The target is the peroxide operon regulator of Bacillota, a peroxide-sensing transcriptional repressor, and the sequence shown may be only one domain of it. The site spans its N-terminal helices and the strand and loops farther along the chain.

Target sequence: MKPSFEDLKKELRMKNIQFSYQRLKVLEYLTQNQCHPTADKIFTDLQKDIPTLSKTTIYNTLKILVEAGLVRVINIEDNETRYDIIVENHGHFKCESCGTIYNFSIDIDLLTSADLKSFRINDKNVYFKGICPRCLSNINKIK

Starting nanobody: DVQLQASGGGSVQAGGSLRLSCVASQNIYDFYRMGWYRQVPGSQRERVALINSLRANYAGSVEGRFTISRDNAKNSIYLQMNNLKPEDSAVYYCRATTDSSYWGQGTQVTVSS

Backbone model:
Amino acid sequence: MKPSFEDLKKELRMKNIQFSYQRLKVLEYLTQNQCHPTADKIFTDLQKDIPTLSKTTIYNTLKILVEAGLVRVINIEDNETRYDIIVENHGHFKCESCGTIYNFSIDIDLLTSADLKSFRINDKNVYFKGICPRCLSNINKIK
Amino acid sequence: DVQLQASGGGSVQAGGSLRLSCVASQNIYDFYRMGWYRQVPGSQRERVALINSLRANYAGSVEGRFTISRDNAKNSIYLQMNNLKPEDSAVYYCRATTDSSYWGQGTQVTVSS
Repeated sequence: MKPSFEDLKKELRMKNIQFSYQRLKVLEYLTQNQCHPTADKIFTDLQKDIPTLSKTTIYNTLKILVEAGLVRVINIEDNETRYDIIVENHGHFKCESCGTIYNFSIDIDLLTSADLKSFRINDKNVYFKGICPRCLSNINKIK
Repeated sequence: DVQLQASGGGSVQAGGSLRLSCVASQNIYDFYRMGWYRQVPGSQRERVALINSLRANYAGSVEGRFTISRDNAKNSIYLQMNNLKPEDSAVYYCRATTDSSYWGQGTQVTVSS
């Protein structure tokens, strides 16, 4: 799926985010790059097309997009922040052997707790860590 | 109150195609997201595909075979289902999400070997 320029502008407007070309390009980048980029990756790639772009603009834009609920922070690595567009609540699995991060389907809206009754929940996340099937196969071969 | 009308189900042989449609009673830009879910008897509903203005996502079991799309002028989403397999047989439900969640009636998809 490739959103139109007008779709991107409308999403910013609906979230009361003041339009700027640089903010639109960050959002567009995230819609086209499903690799869960870091802020540094986004900056490096967009700087090629926007030479006046600053890292400060990238971090501020990502903060605005996260606060507005258009983008989610993914903190599977303790000291490496990644970003993704919010379409659904889904899970992330990190293989501790090869480092690959997999998306997997889970209906997080069905995850409830009586302890959270009367709370407004704005965000739910599911993170698993372990060994992926490819790495498990390699372990079995060594045995 | 949001009304969702799903249609396009039916019976096909394995390898065949079907196209599901879901028409909403209001402007689909008003929704946070829309999507398709499916359910076989005795199982929980599972996500098949979701779409908003920015991105579409798919369950791993249908990725590459199914395509979700939207037509804002018709207040509709679609699910193009290609290379259908018997395990795709289910009742398919359309869903629209705001602060609440709205479901259409199901449409049966049956894929024979």

Both chains are numbered sequentially, without antibody numbering conventions. All structures and effects on binding are a model's predictions, and none has been measured.

At the start, the binder's CDR2 makes most of the contacts, with Leu54 against the target's Glu11, Leu27, Thr31 and Ile85. The binder's Arg33 and Arg95 both pair with the target's Asp109.

## Candidate 1: position 52

The first substitution is Asn52 to Ser in CDR2. The asparagine hydrogen-bonds to the backbone of the target's Ile86 and rests on Val87. Predicted binding is reduced, and the model finds no reliable pose. Serine may be too short to reach this stretch of the target.

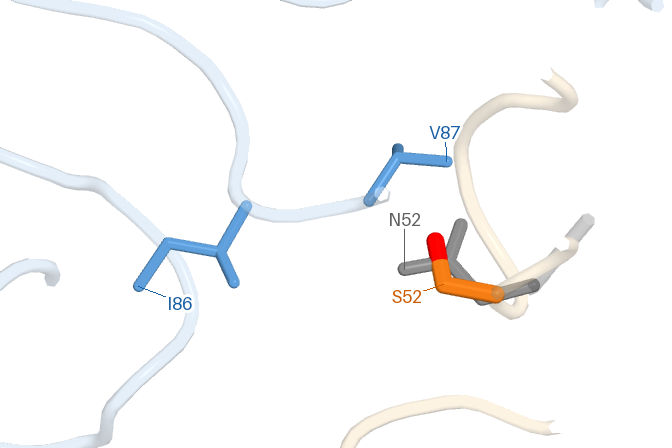
Asn52 to Ser near Ile86 and Val87, with the old side chain gray, the new one orange and target residues blue. These views use one predicted model apiece and draw its polar contacts as dashes; the description keeps to bonds found in a majority of the models.

## Candidate 2: position 100

Ser100 to Gly changes a CDR3 residue with no consistent target contact. This is expected to enhance affinity, and the candidate becomes the running best.

Glycine makes no steady contact either. Elsewhere, the binder's Tyr29 gains hydrogen bonds to the target's Glu6 and Lys10, and Tyr32 settles on Met14, while Arg47, Asn52 and Arg55 each lose a hydrogen bond. Glycine's backbone freedom may let the binder seat differently.

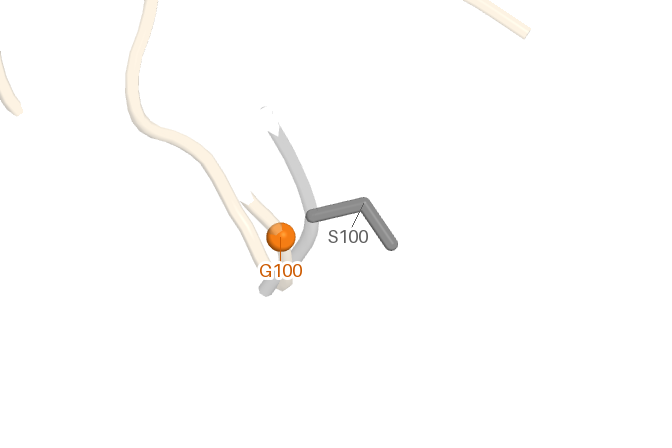
Ser100 to Gly, with no target residue close enough to draw.

## Candidate 3: positions 55 and 97

Arg55 to Lys comes with Thr97 to Pro. In CDR2, the arginine pairs with the target's Asp84, hydrogen-bonds to the Leu30 backbone and lies against Gln34 and Ile85. The CDR3 threonine hydrogen-bonds to Asp109.

Predicted binding is greatly reduced, and the pose becomes uncertain. Lysine keeps the charge but lacks arginine's branched array of donors, while proline constrains the loop. Either could be responsible.

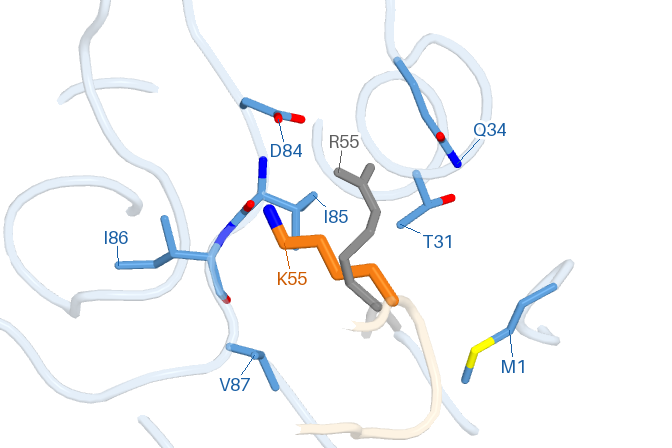
Arg55 to Lys, laid onto the earlier pose, near the target's Thr31, Gln34, Asp84 and Ile85.

## Candidate 4: positions 50, 51 and 53

CDR2 receives Leu50 to Phe, Ile51 to Leu and Ser53 to Arg. Leu50 sits on the target's Val87 and Glu88, Ile51 grazes Val87, and Ser53 lies against Asp7 while hydrogen-bonding to Lys10 and Glu11.

The candidate is far inferior by the score and has no dependable pose. The larger residues might crowd the interface, and arginine might repel Lys10, but these effects cannot be separated.

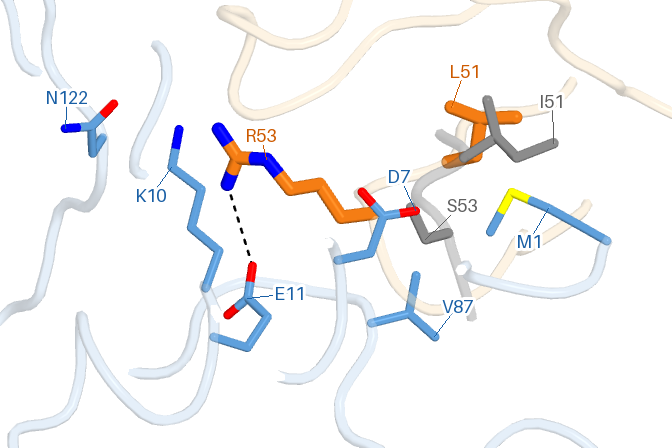
Ser53 to Arg and Ile51 to Leu near the target's Asp7, Lys10, Glu11 and Val87.

## Candidate 5: position 30

Asp30 to Phe replaces a CDR1 residue that only brushes the target's Met14. The change is expected to reduce affinity, and no convincing pose emerges. So faint a contact does not explain the loss.

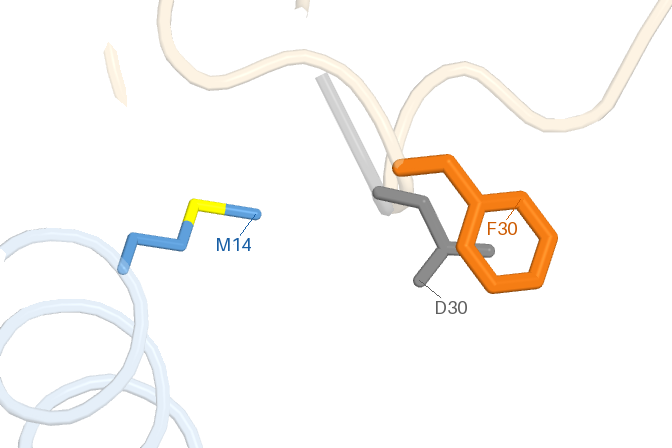
Asp30 to Phe, laid onto the earlier pose, beside the target's Met14.

## Candidate 6: positions 33 and 95

Arg33 to Tyr in CDR1 joins Arg95 to Lys in CDR3. Arg33 hydrogen-bonds to the target's Asn89 and pairs with Asp109, while Arg95 pairs with Asp107 and touches Leu110. Predicted binding is improved, and both substitutions enter the running best.

Tyr33 lies on the target's Val87 and Glu88, hydrogen-bonding to the latter, and Lys95 forms a salt bridge with Asp123. The binder's Arg55 loses contact with Gln34. A ring with a hydroxyl plausibly suits this partly nonpolar loop, though the credit belongs to the pair.

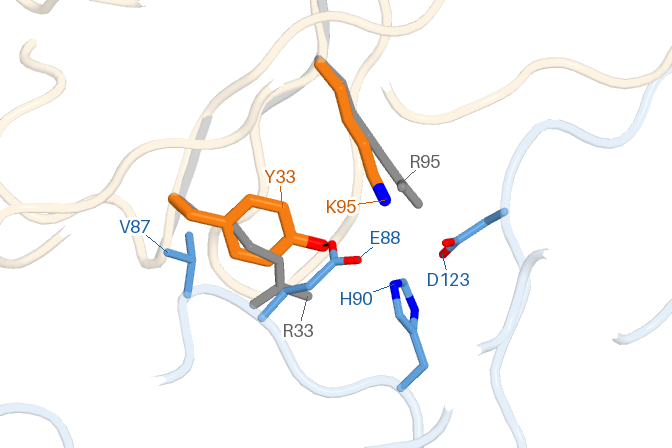
Arg33 to Tyr and Arg95 to Lys, with the old binder laid onto the new pose, near the target's Val87, Glu88, His90 and Asp123.

## Candidate 7: position 57

Asn57 to Glu adds a negative charge where CDR2 rests on the target's Val87. Predicted binding is sharply reduced, with no settled pose. In this setting, the charge may sit poorly near the target's acidic Glu88.

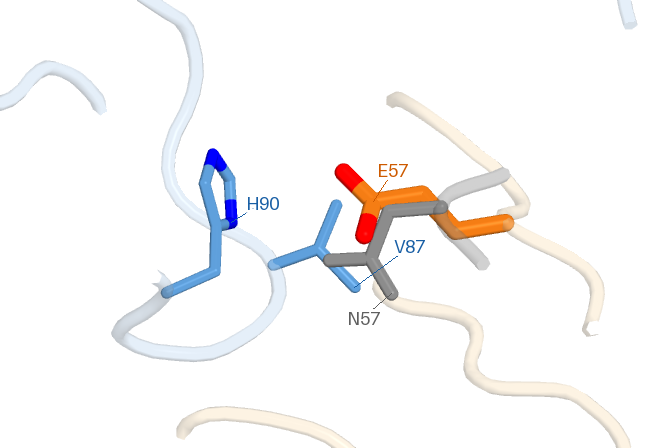
Asn57 to Glu near the target's Val87 and His90.

## Candidate 8: positions 29, 53 and 101

The substitutions are Tyr29 to Asp, Ser53 to His and Ser101 to Tyr. Tyr29 and Ser53 both contact the target's Asp7 and Lys10, Ser53 also bonds to Glu11, and Ser101 skims Asp123. Predicted binding is essentially unchanged, so the running best stays.

The pose shifts. Asp29 pairs with the target's Lys10 but approaches the like-charged Asp7. His53 keeps hydrogen bonds to Glu11 and reaches Met14, while Tyr101 spreads over Asp109 and Asn122 through Lys124. Gains and costs may cancel.

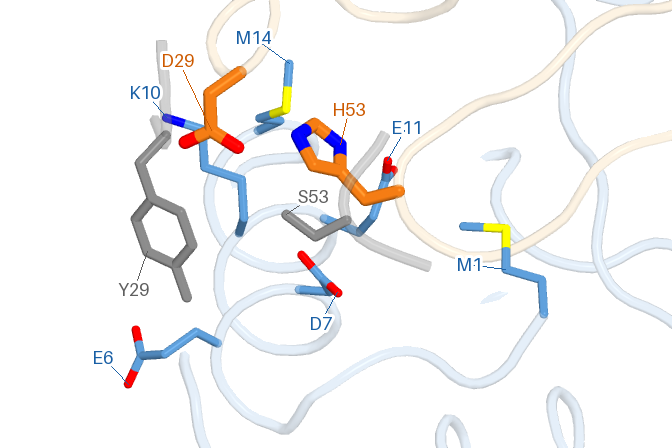
Ser53 to His and Tyr29 to Asp near the target's Asp7, Lys10, Glu11 and Met14.

## Candidate 9: positions 32, 57 and 97

Tyr32 to Asp, Asn57 to Glu and Thr97 to Val are combined. Tyr32 rests on the target's Met14 and Asn57 on Val87, while Thr97 now has no stable contact. The candidate is far superior by the score, and all three substitutions are carried forward.

In a shifted pose, Glu57 hydrogen-bonds to the backbone of the target's Val87, while Asp32 and Val97 only graze Met14 and His90, respectively. The binder's Tyr33 gains packing and a hydrogen bond with His90, and its Asp1 pairs with Arg120. Since Glu57 alone fared badly, its partners may permit a pose that accommodates it.

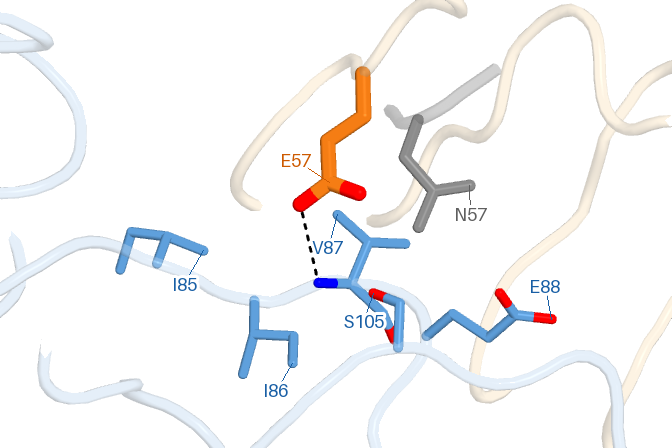
Asn57 to Glu beside the target's Ile86, Val87 and Glu88.

## Candidate 10: positions 32 and 55

Asp32 to Trp accompanies Arg55 to His. The aspartate hardly meets the target's Met14, whereas the arginine engages Leu30, Gln34, Asp84, Ile85 and Val87.

The pair is expected to reduce affinity greatly and leaves the pose unresolved. Shorter and mostly neutral, histidine probably cannot preserve the Asp84 salt bridge, although tryptophan's bulk may also matter.

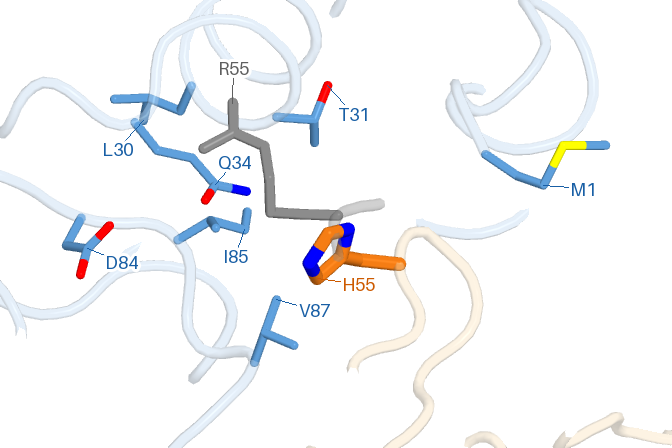
Arg55 to His near the target's Leu30, Gln34, Asp84 and Ile85.

## Candidate 11: positions 33, 100 and 102

This candidate carries Tyr33 to Phe, Gly100 to Tyr and Tyr102 to Val. Tyr33 covers the target's Val87, Glu88 and His90, hydrogen-bonding to the last. Gly100 bonds backbone to backbone with Asn122, and Tyr102 brushes Arg120.

Predicted binding is much reduced, without a trustworthy pose. Phenylalanine lacks the hydroxyl for His90, and a large residue at 100 may obstruct the approach to Asn122. Neither effect is isolated.

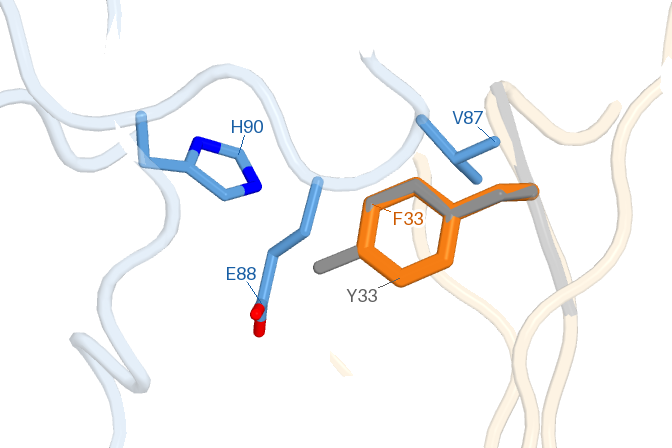
Tyr33 to Phe, laid onto the earlier pose, near the target's Val87, Glu88 and His90.

## Candidate 12: positions 51 and 53

Ile51 to Leu is paired with Ser53 to Ile. Ile51 touches the target's Met1, and Ser53 hydrogen-bonds to Lys10 and Glu11. By the score, the result is far inferior.

Leu51 still meets Met1, and Ile53 lies against Asp7 and Glu11 without either hydrogen bond. The binder also loses its Arg120 salt bridge and His90 hydrogen bond. A nonpolar residue likely suits this charged helix face poorly, whereas polar histidine was tolerated in candidate 8.

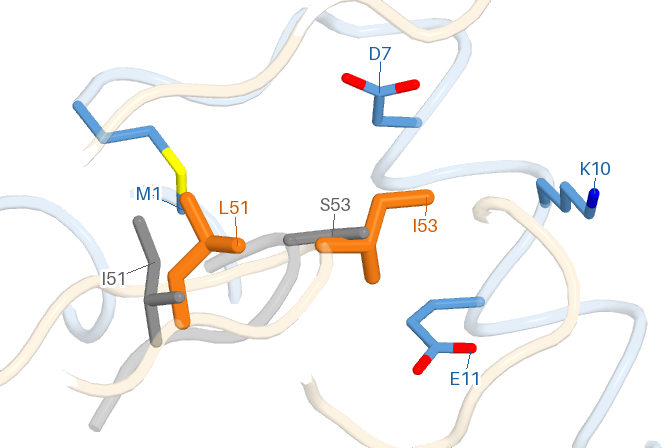
Ser53 to Ile and Ile51 to Leu near the target's Met1, Asp7, Lys10 and Glu11.

## Candidate 13: positions 33, 57 and 101

Here Tyr33 to Ile, Glu57 to Leu and Ser101 to Lys come together. The old residues hydrogen-bond to the target's His90, Val87 backbone and Asp109, respectively. Predicted binding is strongly reduced.

Ile33 retains only Val87, Leu57 lies on Val87, His90 and Asn103, and Lys101 finds no steady partner. All three hydrogen bonds disappear, and the added nonpolar contact apparently cannot compensate.

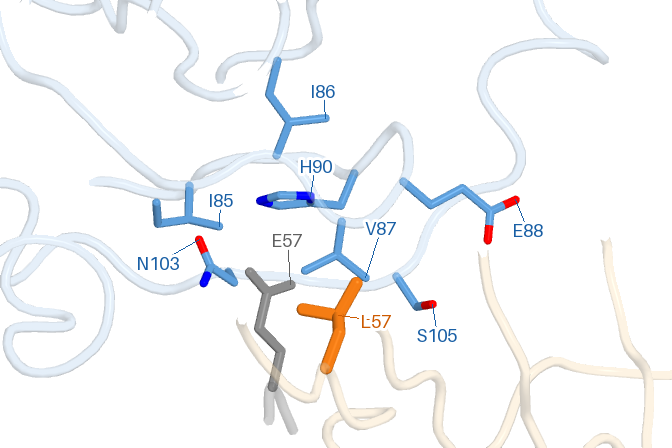
Glu57 to Leu near the target's Val87, His90 and Asn103.

## Candidate 14: positions 29, 52 and 53

Tyr29 to Asp joins Asn52 to Phe and Ser53 to Val. Tyr29 hydrogen-bonds to the target's Glu6, Asp7 and Lys10, Asn52 rests on Val87, and Ser53 bonds to Lys10 and Glu11.

Together they are expected to reduce affinity severely, and no clear pose forms. Asp29 was tolerated in other company, so suspicion leans toward the bulk of Phe52 or the missing hydroxyl at 53.

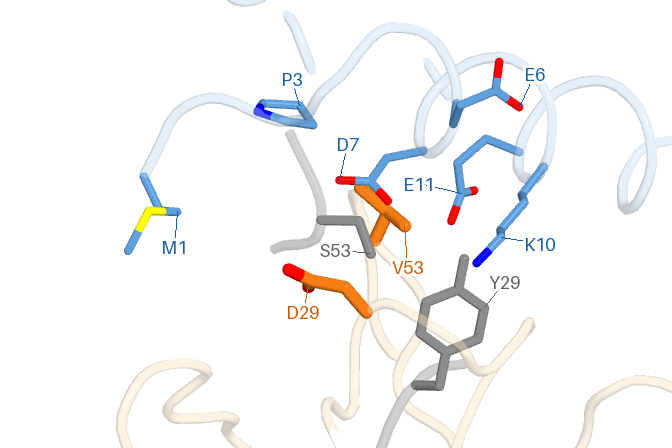
Ser53 to Val and Tyr29 to Asp near the target's Glu6, Asp7, Lys10 and Glu11.

## Candidate 15: positions 57 and 100

Glu57 to Ile and Gly100 to Ser replace residues that hydrogen-bond to the target backbone at Val87 and Asn122. The candidate scores as far inferior.

Ile57 still touches Val87 and Ser100 just reaches Asn122, but both hydrogen bonds vanish. The binder's Asp1 and Tyr37 also lose their links to Arg120 and Glu88. The result fits the earlier preference for glycine, though isoleucine may share the blame.

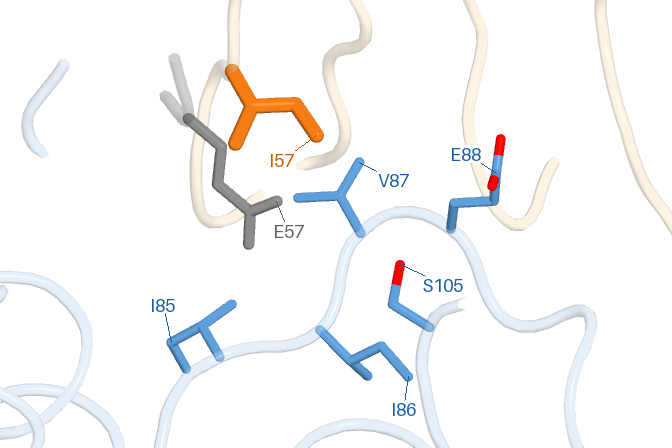
Glu57 to Ile beside the target's Ile86, Val87 and Glu88.

## Candidate 16: positions 29, 33 and 52

The substitutions are Tyr29 to Lys, Tyr33 to Arg and Asn52 to His. Tyr29 contacts the target's Glu6, Asp7 and Lys10, Tyr33 spans Val87, Glu88 and His90, and Asn52 touches Val87.

Predicted binding is heavily reduced, and the pose is in doubt. Lys29 may repel the target's Lys10, and restoring Arg33 gives up the ring, but no single cause can be assigned.

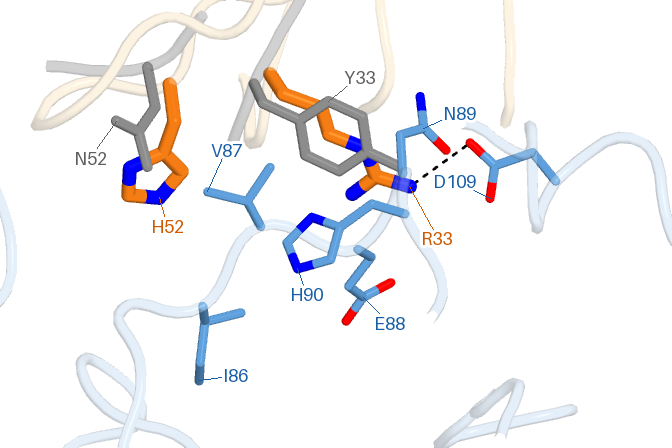
Tyr33 to Arg and Asn52 to His near the target's Ile86, Val87, Glu88 and His90.

## The overall best and what the target wants

Candidate 9 is the overall best, with a confidently modelled interface and predicted binding much improved over the start. It carries Tyr32 to Asp, Arg33 to Tyr, Asn57 to Glu, Arg95 to Lys, Thr97 to Val and Ser100 to Gly.

Final sequence: DVQLQASGGGSVQAGGSLRLSCVASQNIYDFDYMGWYRQVPGSQRERVALINSLRAEYAGSVEGRFTISRDNAKNSIYLQMNNLKPEDSAVYYCKAVTDGSYWGQGTQVTVSS

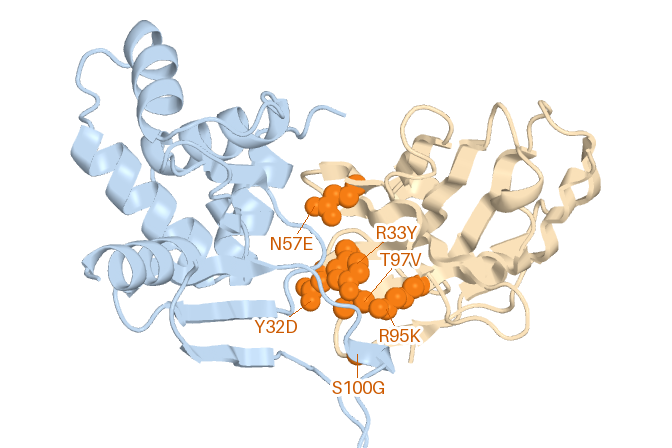
The final complex, with the target pale blue, the binder pale orange and side chains that differ from the start as orange spheres.

The predictions favor a CDR2 with Asn52 against the target's Val87, a polar residue at 53 that can hydrogen-bond to Glu11, and Arg55 pairing with Asp84. Leu54, never varied, supplies nonpolar packing against Pro3, Leu8, Leu27 and Ile85. Glu57 is favored only in the setting that includes Asp32 and Val97.

In CDR1, they favor Tyr33 on the target's Val87, Glu88 and His90, while Tyr29 serves the helix bearing Asp7 and Lys10. In CDR3, Gly100 meets the Asn122 backbone, and Lys95 and Ser101 engage Asp109. Salt bridges from the binder's Asp1 and Asp99 to Arg120, and from Arg47 to Glu88, complete the modelled interface.

The predictions argue against serine at 52, phenylalanine at 30 and a side chain at 100. They also discourage replacing Arg55 or Tyr33, or putting nonpolar residues at 53 or 57, though that evidence comes from combined substitutions.